Nanobody variants against a Cystobacterineae serine/threonine protein kinase

Target sequence: MAPPHVIRSCSLLLLGFLTGCATAAPIPGQVAMRSDGTPEPEACPEEALKTMRILGLEVSDGATMEFDVNQTDTGPVYLREGPIESELNNSLGPLHPATLLYGRIWTGGNQIVIRYYEAKPPDRERLPLCAVARSSKGQLRKMKDSKPGMATMEFSGAAVYIVDGFR

Starting nanobody (VHH): EVQLVESGGGLVQPGGSLTLSCAASGFTVSDYAMAWYRQAPGKKRELVAGILDDGDTLYMDSVKGRFTISRDNAKNSVYLQMNSLRAEDTAVYYCATRRWVRGEYEMVWGQGTLVTVSS

Predicted complex (target, then binder):
């Protein structure tokens, strides 16, 4: 008598994959980390790509932003790994100043990674998008005295850029 | 010369309907994403609906099921059918597209058309 495992693995897996494998969209920001504490690559969701095309947002469109809406004083600022709420200083296409950017920050590497997945203009509906925080010369660095799971940043803000995927 | 001209705004009672038109000149609307925005008094301009060059559409949750964006390529025009209108839909409505101009992308706006929903 054949074990049930052999029968179910061939038939059920093929049927399940072919008929149902589309199709749960990945949850933004739920990605594995690399050994250095930075996140693995992540696709920009299709709804965000569509929304950015409608808004006329192009890759490399940029603005400046404040990292943490709760720390708007001059630096340094203290960012905890996990969810982050930032605020635009100036327009990013049709997105006005004071638009909130929702994303995640990873602090485990020498350089921090911030990925944004949604924008919320004041008193308006959230809009999906894909953007990253960067310095003018590349990735953002945390100060040497940062605690584990945190990033101490010398300045309260940085640049933010539109992307069509997260590397 | 790129121009967008909106028309069809007016005064309407709650629950009523209006059709807005956006006539484009100087470019072909089917080559670009086109969008409707609105600006209520004292508020910032907001996206309402959009249509991509391939005809796919997007609606904000506040208008989904009530508004329909469409395009007529022969007339080089974009439309917004607004049904079940509410007081909060009162705004100046703008047709817009984003184009490459002088080494940068710029939003191109029409002059707007006023929609007033009032009993």
């Amino acid at each position: 008598m054949a074990p049930p495992h052999v029968i179910r693995s061939c038939s059920l897996l093929l049927l399940g994959f072919l008929t149902g494998c589309a199709t749960a969209a990945p949850i933004p920001g739920q990605v594995a980390m690399r050994s250095d504490g930075t996140p693995e690559p992540e696709a920009c969701p299709e709804e965000a790509l569509k929304t950015m095309r409608i808004l006329g947002l192009e890759v490399s469109d940029g603005a400046t932003m404040e990292f943490d809406v709760n720390q708007t004083d001059t630096g340094p600022v203290y960012l905890r790994e996990g969810p982050i709420e930032s605020e635009l200083n100036n327009s990013l296409g049709p997105l006005h100043p004071a638009t909130l950017l929702y994303g995640r920050i990873w602090t485990g590497g020498n350089q921090i990674v911030i990925r944004y997945y949604e924008a919320k203009p004041p008193d308006r509906e959230r809009l999906p998008l894909c953007a990253v925080a960067r310095s003018s010369k590349g990735q953002l660095r945390k100060m040497k005295d940062s605690k584990p799971g945190m990033a101490t940043m010398e300045f309260s803000g940085a640049a933010v850029y539109i992307v069509d995927g997260f590397r | 010369e790129v121009q967008l001209v909106e028309s069809g705004g007016g005064l309407v009672q709650p629950g009523g309907s209006l059709t807005l038109s956006c006539a484009a000149s100087g470019f072909t609307v089917s080559d670009y994403a086109m969008a409707w925005y609105r600006q209520a008094p004292g508020k910032k301009r907001e996206l309402v609906a959009g249509i991509l060059d391939d005809g796919d559409t997007l609606y904000m949750d506040s208008v989904k099921g009530r508004f329909t964006i469409s395009r007529d390529n022969a007339k080089n025009s974009v439309y917004l059918q607004m049904n079940s209108l509410r007081a909060e839909d009162t705004a100046v409505y703008y047709c817009a597209t984003r184009r490459w101009v002088r080494g940068e992308y710029e939003m191109v706006w029409g002059q707007g058309t006023l929609v007033t929903v009032s009993s």

The target was a serine/threonine protein kinase from Cystobacterineae, possibly a single domain of it. The site comprised a helical stretch bearing Lys50, Thr51, Arg53, Ile54 and Leu55, the segment from Gly56 to Asp61, and loops around Pro94 and Arg124. The starting binder met the helix mainly with CDR2, the next segment with CDR3, and the two loops with its framework. Numbering is sequential along each chain. All structures and binding outcomes here were computed rather than measured.

Round 1 made Trp100Arg in CDR3, and the variant was predicted to bind more tightly than the starting design. Neither side chain held a steady contact with the target, so the contacts did not explain the benefit of trading an aromatic ring for a positive charge. The variant became the incumbent, the design on which further mutations were made.

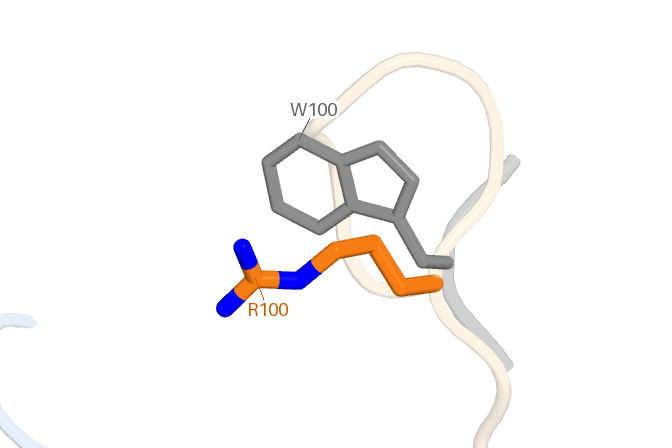
Trp100Arg, with the old side chain in gray and the new in orange; target residues, blue in close-ups, were too distant to draw. These views use one predicted model apiece and draw its polar contacts as dashes; the text follows the consensus of the predictions, so the two can differ.

Round 2 combined Ala33Met in CDR1 with Leu58Val in CDR2. In silico, the pair raised affinity. Ala33 had only grazed target Arg53 and Ile54, whereas Met33 packed against Ile54. Val58 kept leucine's contacts with target Lys50 and Thr51 and added Ile54. Better coverage of that hydrophobic side chain may have outweighed the loss of salt bridges to target Lys50 and Arg124, though this round could not divide the credit. Both mutations were kept.

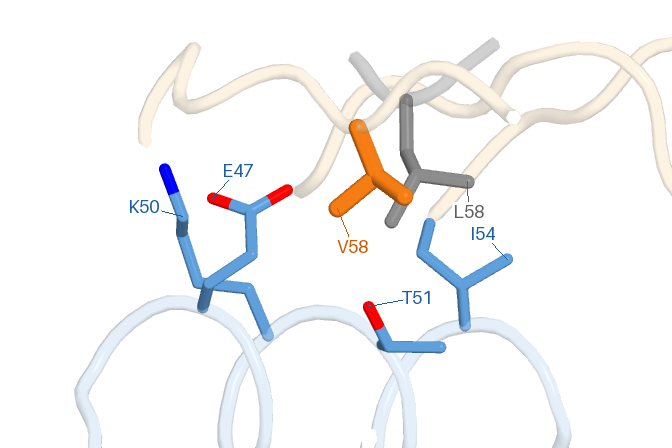
Leu58Val beside target Glu47, Lys50, Thr51 and Ile54.

Round 3 made Leu52Asp in CDR2. Following this mutation, the target was expected to be bound far worse than by the incumbent. Leu52 had rested against target Lys50, Arg53 and Ile54, and the variant could not be placed reliably. Despite the basic neighbours, the position probably needed a nonpolar partner for Ile54 and the hydrocarbon stems of the other two. Leucine stayed.

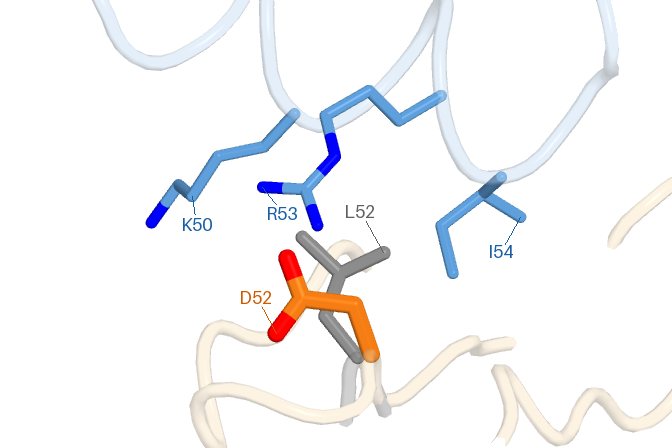
Leu52Asp overlaid on the earlier pose, with target Lys50, Arg53 and Ile54.

Round 4 made Met33Gln in CDR1, and predicted binding went up. Gln33 still packed against target Ile54 and added a hydrogen bond to the backbone of target Arg53. Glutamine has roughly methionine's reach but ends in an amide, which plausibly suited a spot offering both nonpolar surface and an accessible backbone. Binder Arg98 also gained a salt bridge to target Glu58 and lost a hydrogen bond to the Ile54 backbone. Gln33 was carried forward.

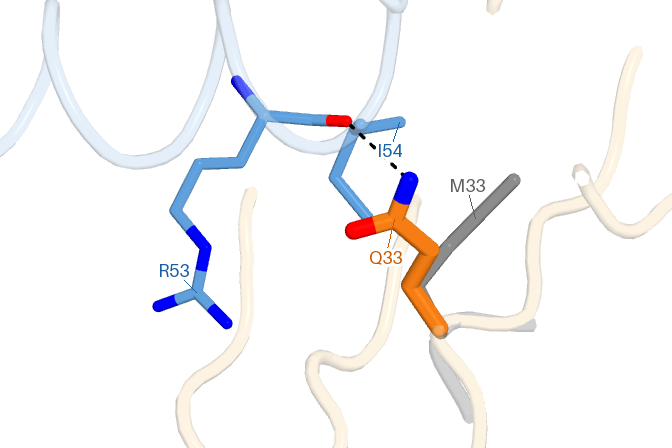
Met33Gln beside target Arg53 and Ile54.

Round 5 tried Gly50Phe in CDR2, and the computed verdict was much weaker binding. Gly50 had lain just within reach of target Ile54, and no dependable complex emerged with phenylalanine. The ring probably took up room that the target helix needed. The incumbent stood.

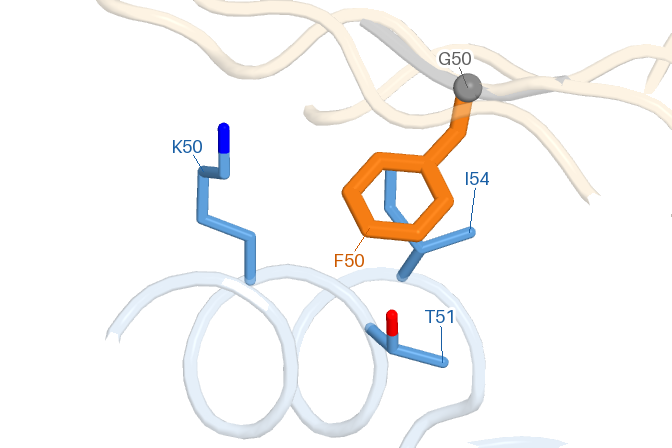
Gly50Phe overlaid on the earlier pose, with target Lys50, Thr51 and Ile54.

Round 6 made Val58Leu, restoring the starting CDR2 residue. Compared with the incumbent, this binder showed a large loss of predicted affinity. Leu58 still touched target Thr51 and Ile54 but exchanged Lys50 for Glu47, while binder Asp56 gained a salt bridge to target Lys50. These shifts did not readily explain so large a drop, although the result suggested that valine had contributed in round 2. Val58 stayed.

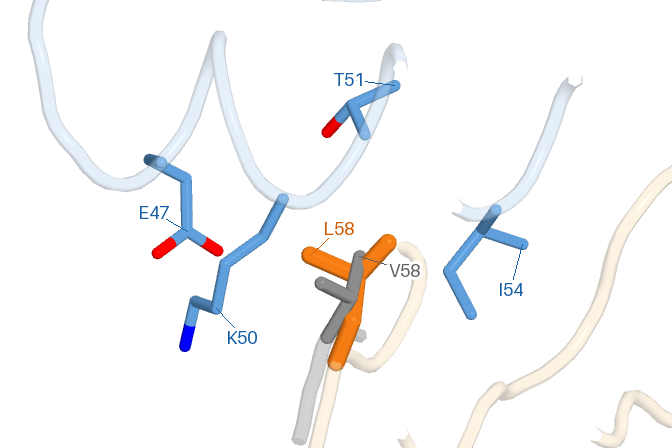
Val58Leu beside target Glu47, Lys50, Thr51 and Ile54.

Round 7 made Thr57Ser in CDR2, and the variant was expected to bind about as well as the incumbent. Thr57 had made a backbone hydrogen bond to target Lys50, which Ser57 only brushed, and binder Val58 lost its contact with target Ile54. Removing threonine's methyl group seemed tolerable but offered no advantage, so Thr57 was retained.

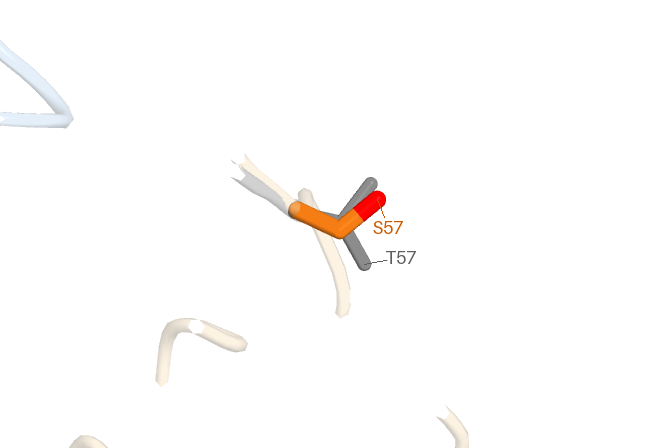
Thr57Ser, with no target residue near enough to draw.

Round 8 paired Val58Lys in CDR2 with Tyr105Asn in CDR3. In silico, affinity rose. Lys58 gave up valine's contact with target Lys50 but kept those with Thr51 and Ile54, adding a salt bridge to Glu47 and a hydrogen bond to Thr51. Lysine can pack with its stem while its charged tip reaches polar partners. Asn105 hydrogen-bonded to target Glu58, against which tyrosine had only packed, and binder Arg98 lost its salt bridge to that glutamate. Either mutation could have driven the gain, and both were kept.

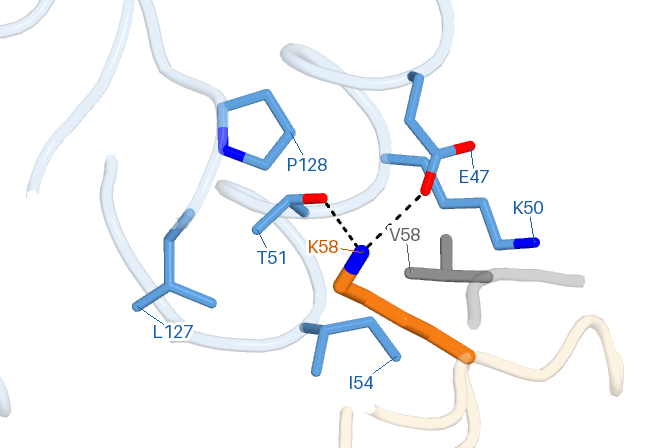
Val58Lys beside target Glu47, Lys50, Thr51, Ile54, Leu127 and Pro128.

Round 9 made Gln33Tyr in CDR1, after which the target was predicted to be bound far worse. In the incumbent, Gln33 fitted against target Arg53, Ile54 and Gly56, but the variant had no convincing placement. Since alanine, methionine and glutamine had all been accommodated, the broad, rigid ring was the likely problem. Gln33 stayed.

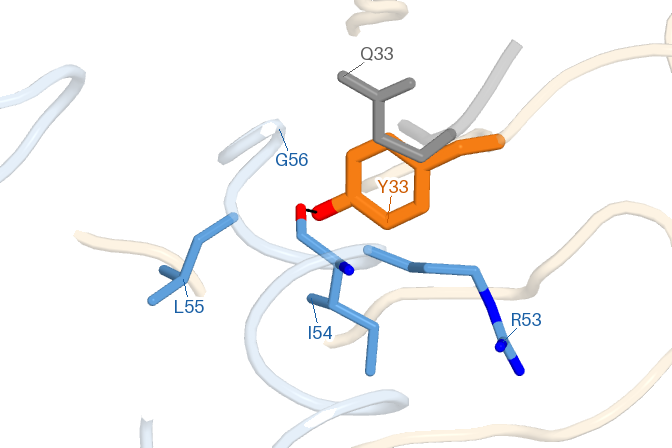
Gln33Tyr beside target Arg53, Ile54, Leu55 and Gly56.

Round 10 made Leu52Asn and Asp56Glu in CDR2, and modelled binding went down sharply. Leu52 had packed against target Arg53 and Ile54, and Asp56 had formed a salt bridge with target Lys50. The variant's position on the target was uncertain. A polar residue at 52 echoed round 3, but the longer acid at 56 could also have hurt. Neither was kept.

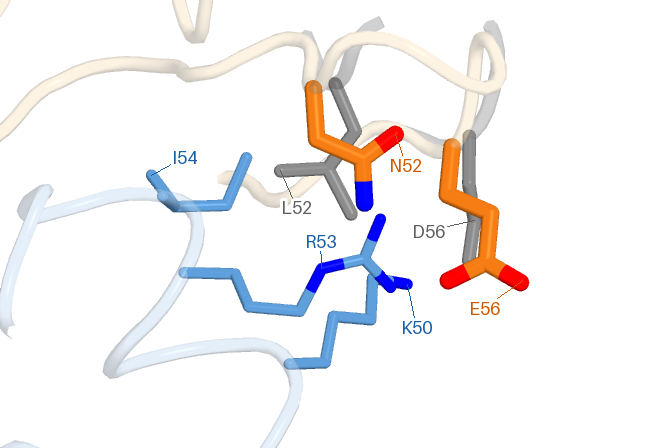
Leu52Asn and Asp56Glu overlaid on the earlier pose, with target Lys50, Arg53 and Ile54.

Round 11 combined Gly50Phe in CDR2 with Asn105Lys in CDR3, and the prediction came out as far weaker binding. Gly50 had sat beside target Ile54 and Asn105 had bonded to target Glu58, but no trustworthy complex remained to inspect. Phenylalanine alone had done similar damage in round 5, so little could be learned about lysine at 105. Both were dropped.

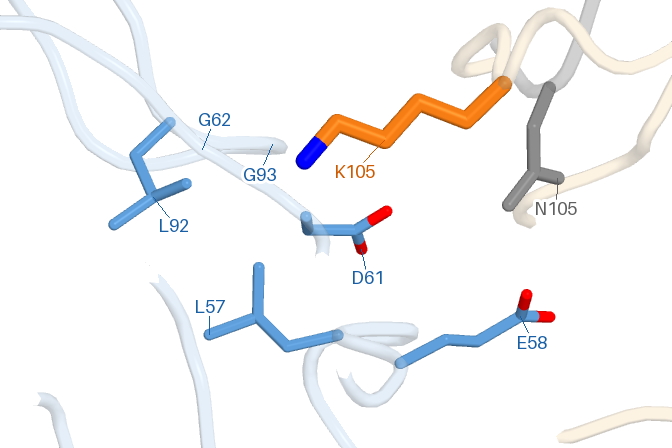
Asn105Lys overlaid on the earlier pose, with target residues including Leu57, Glu58 and Asp61.

Round 12 tried Leu52Met in CDR2. Relative to the incumbent, the binder showed a large loss of computed affinity. Leucine's packing against target Arg53 and Ile54 gave way to no reliable arrangement. Methionine is also nonpolar, which suggested that leucine's branched shape mattered as well as its hydrophobicity. Leu52 stayed.

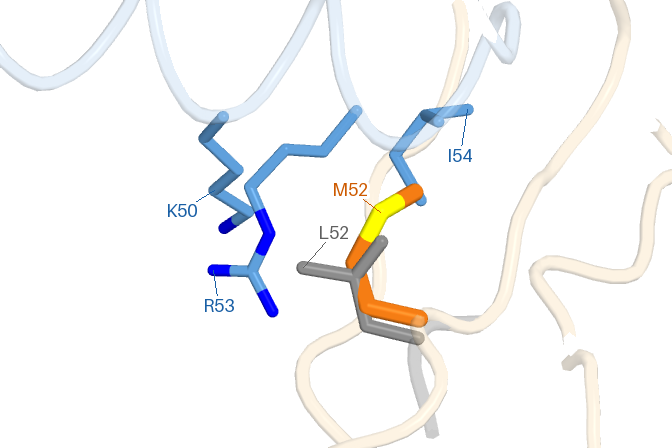
Leu52Met overlaid on the earlier pose, with target Lys50, Arg53 and Ile54.

Round 13 joined Gln33Tyr in CDR1 to Asp54Gly in CDR2, and the variant was predicted to bind far less tightly than the incumbent. Both original residues had engaged target Arg53, Gln33 by packing and Asp54 by a salt bridge that glycine cannot form. The variant could not be positioned with confidence. Tyrosine had been enough for that in round 9, leaving the cost of removing the acid unknown. The incumbent stood.

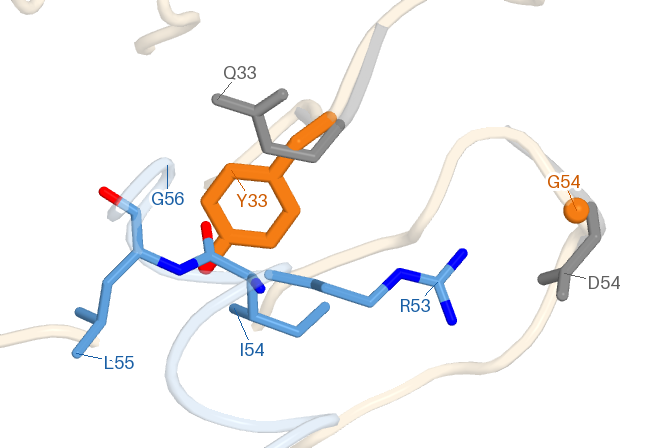
Gln33Tyr and Asp54Gly overlaid on the earlier pose, with target Arg53, Ile54, Leu55 and Gly56.

Round 14 made Gly50Asp and Ile51Leu in CDR2. In silico, they lowered affinity greatly. Both original residues had only skimmed target Ile54, and the variant yielded no credible complex. Aspartate may have crowded that hydrophobic residue while burying a charge beside it, though the change at 51 was never tested alone. Both were discarded.

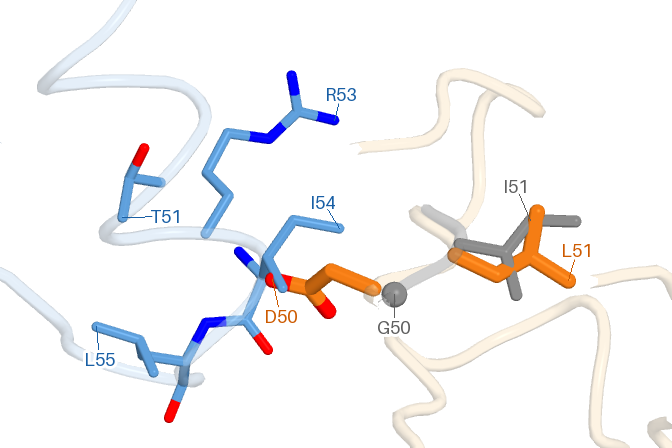
Gly50Asp and Ile51Leu overlaid on the earlier pose, with target Thr51, Arg53, Ile54 and Leu55.

Round 15 combined Lys58Leu in CDR2 with Arg98Phe in CDR3. Following these mutations, the target was expected to be bound worse than by the incumbent. Leu58 lay against target Lys50 and Thr51, without lysine's salt bridge to Glu47, hydrogen bond to Thr51 or contact with Ile54. Phe98 still touched target Gly56 but lost arginine's hydrogen bond to that backbone, its contact with target Gly93 and its salt bridge to target Asp61. Leaving two target acids without these partners probably contributed, in unknown shares. Neither mutation was kept.

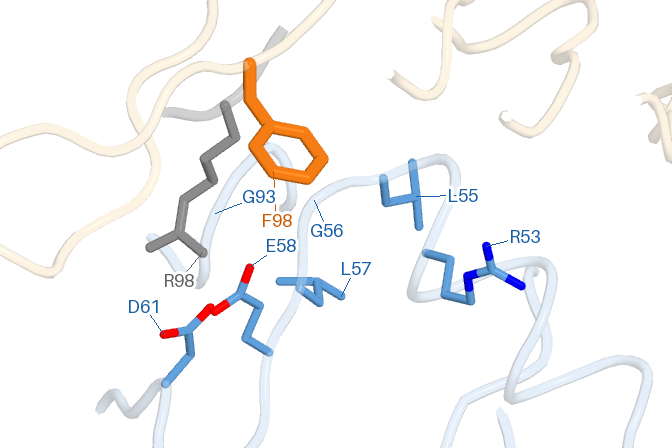
Arg98Phe among target residues including Gly56, Glu58, Asp61 and Gly93.

Round 16 made Ala35Lys in CDR1 and Gly50Leu in CDR2, and predicted binding fell steeply. The two small residues had been in marginal contact with target Ile54, and the variant found no well-defined position. Either larger side chain could have obstructed the helix, consistent with the other replacements of Gly50. The incumbent was unchanged.

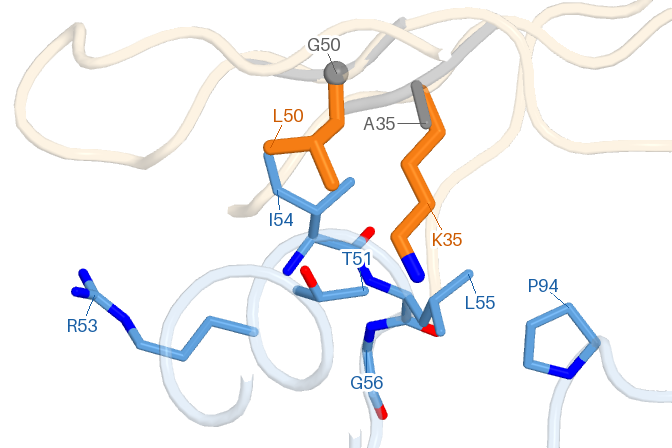
Ala35Lys and Gly50Leu overlaid on the earlier pose, with target residues including Ile54, Leu55 and Pro94.

The best design overall came from round 8. It differed from the start by Ala33Gln, Leu58Lys, Trp100Arg and Tyr105Asn, and was predicted to bind far better, with a confidently modelled interface.

Final sequence: EVQLVESGGGLVQPGGSLTLSCAASGFTVSDYQMAWYRQAPGKKRELVAGILDDGDTKYMDSVKGRFTISRDNAKNSVYLQMNSLRAEDTAVYYCATRRRVRGENEMVWGQGTLVTVSS

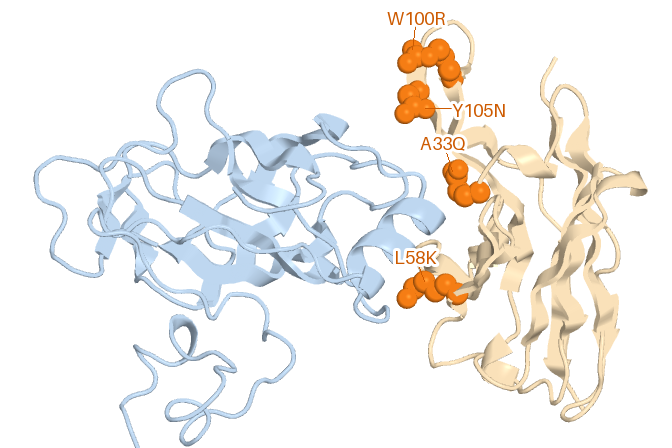
The whole final complex, with the target in pale blue, the binder in pale orange and side chains that differ from the start as orange spheres.

The predictions favored a close fit around target Ile54, supplied by binder Gln33, Leu47, Leu52 and the stem of Lys58. Position 52 preferred branched, nonpolar leucine, position 33 a flexible side chain with a polar tip, and position 50 glycine.

Around that core, the favored design matched the target's charges. Binder Asp53 and Asp54 paired with target Arg53, binder Asp56 with target Lys50, binder Lys58 with target Glu47, and binder Arg98 with target Asp61. Binder Asn105 offered a hydrogen bond to target Glu58, and arginine was preferred to tryptophan at 100 for no evident structural reason. Framework residues, including Tyr37, Glu46, Met60 and Ser62, met the target loops around Pro94 and Arg124 but were never varied.

The predictions argued most directly against an aromatic ring at binder position 33 or 50, aspartate or methionine at 52, and leucine at 58. On the weaker evidence of paired mutations, they also discouraged other side chains at 50, a bulky residue at 35, and giving up the positive charges at 58 and 98.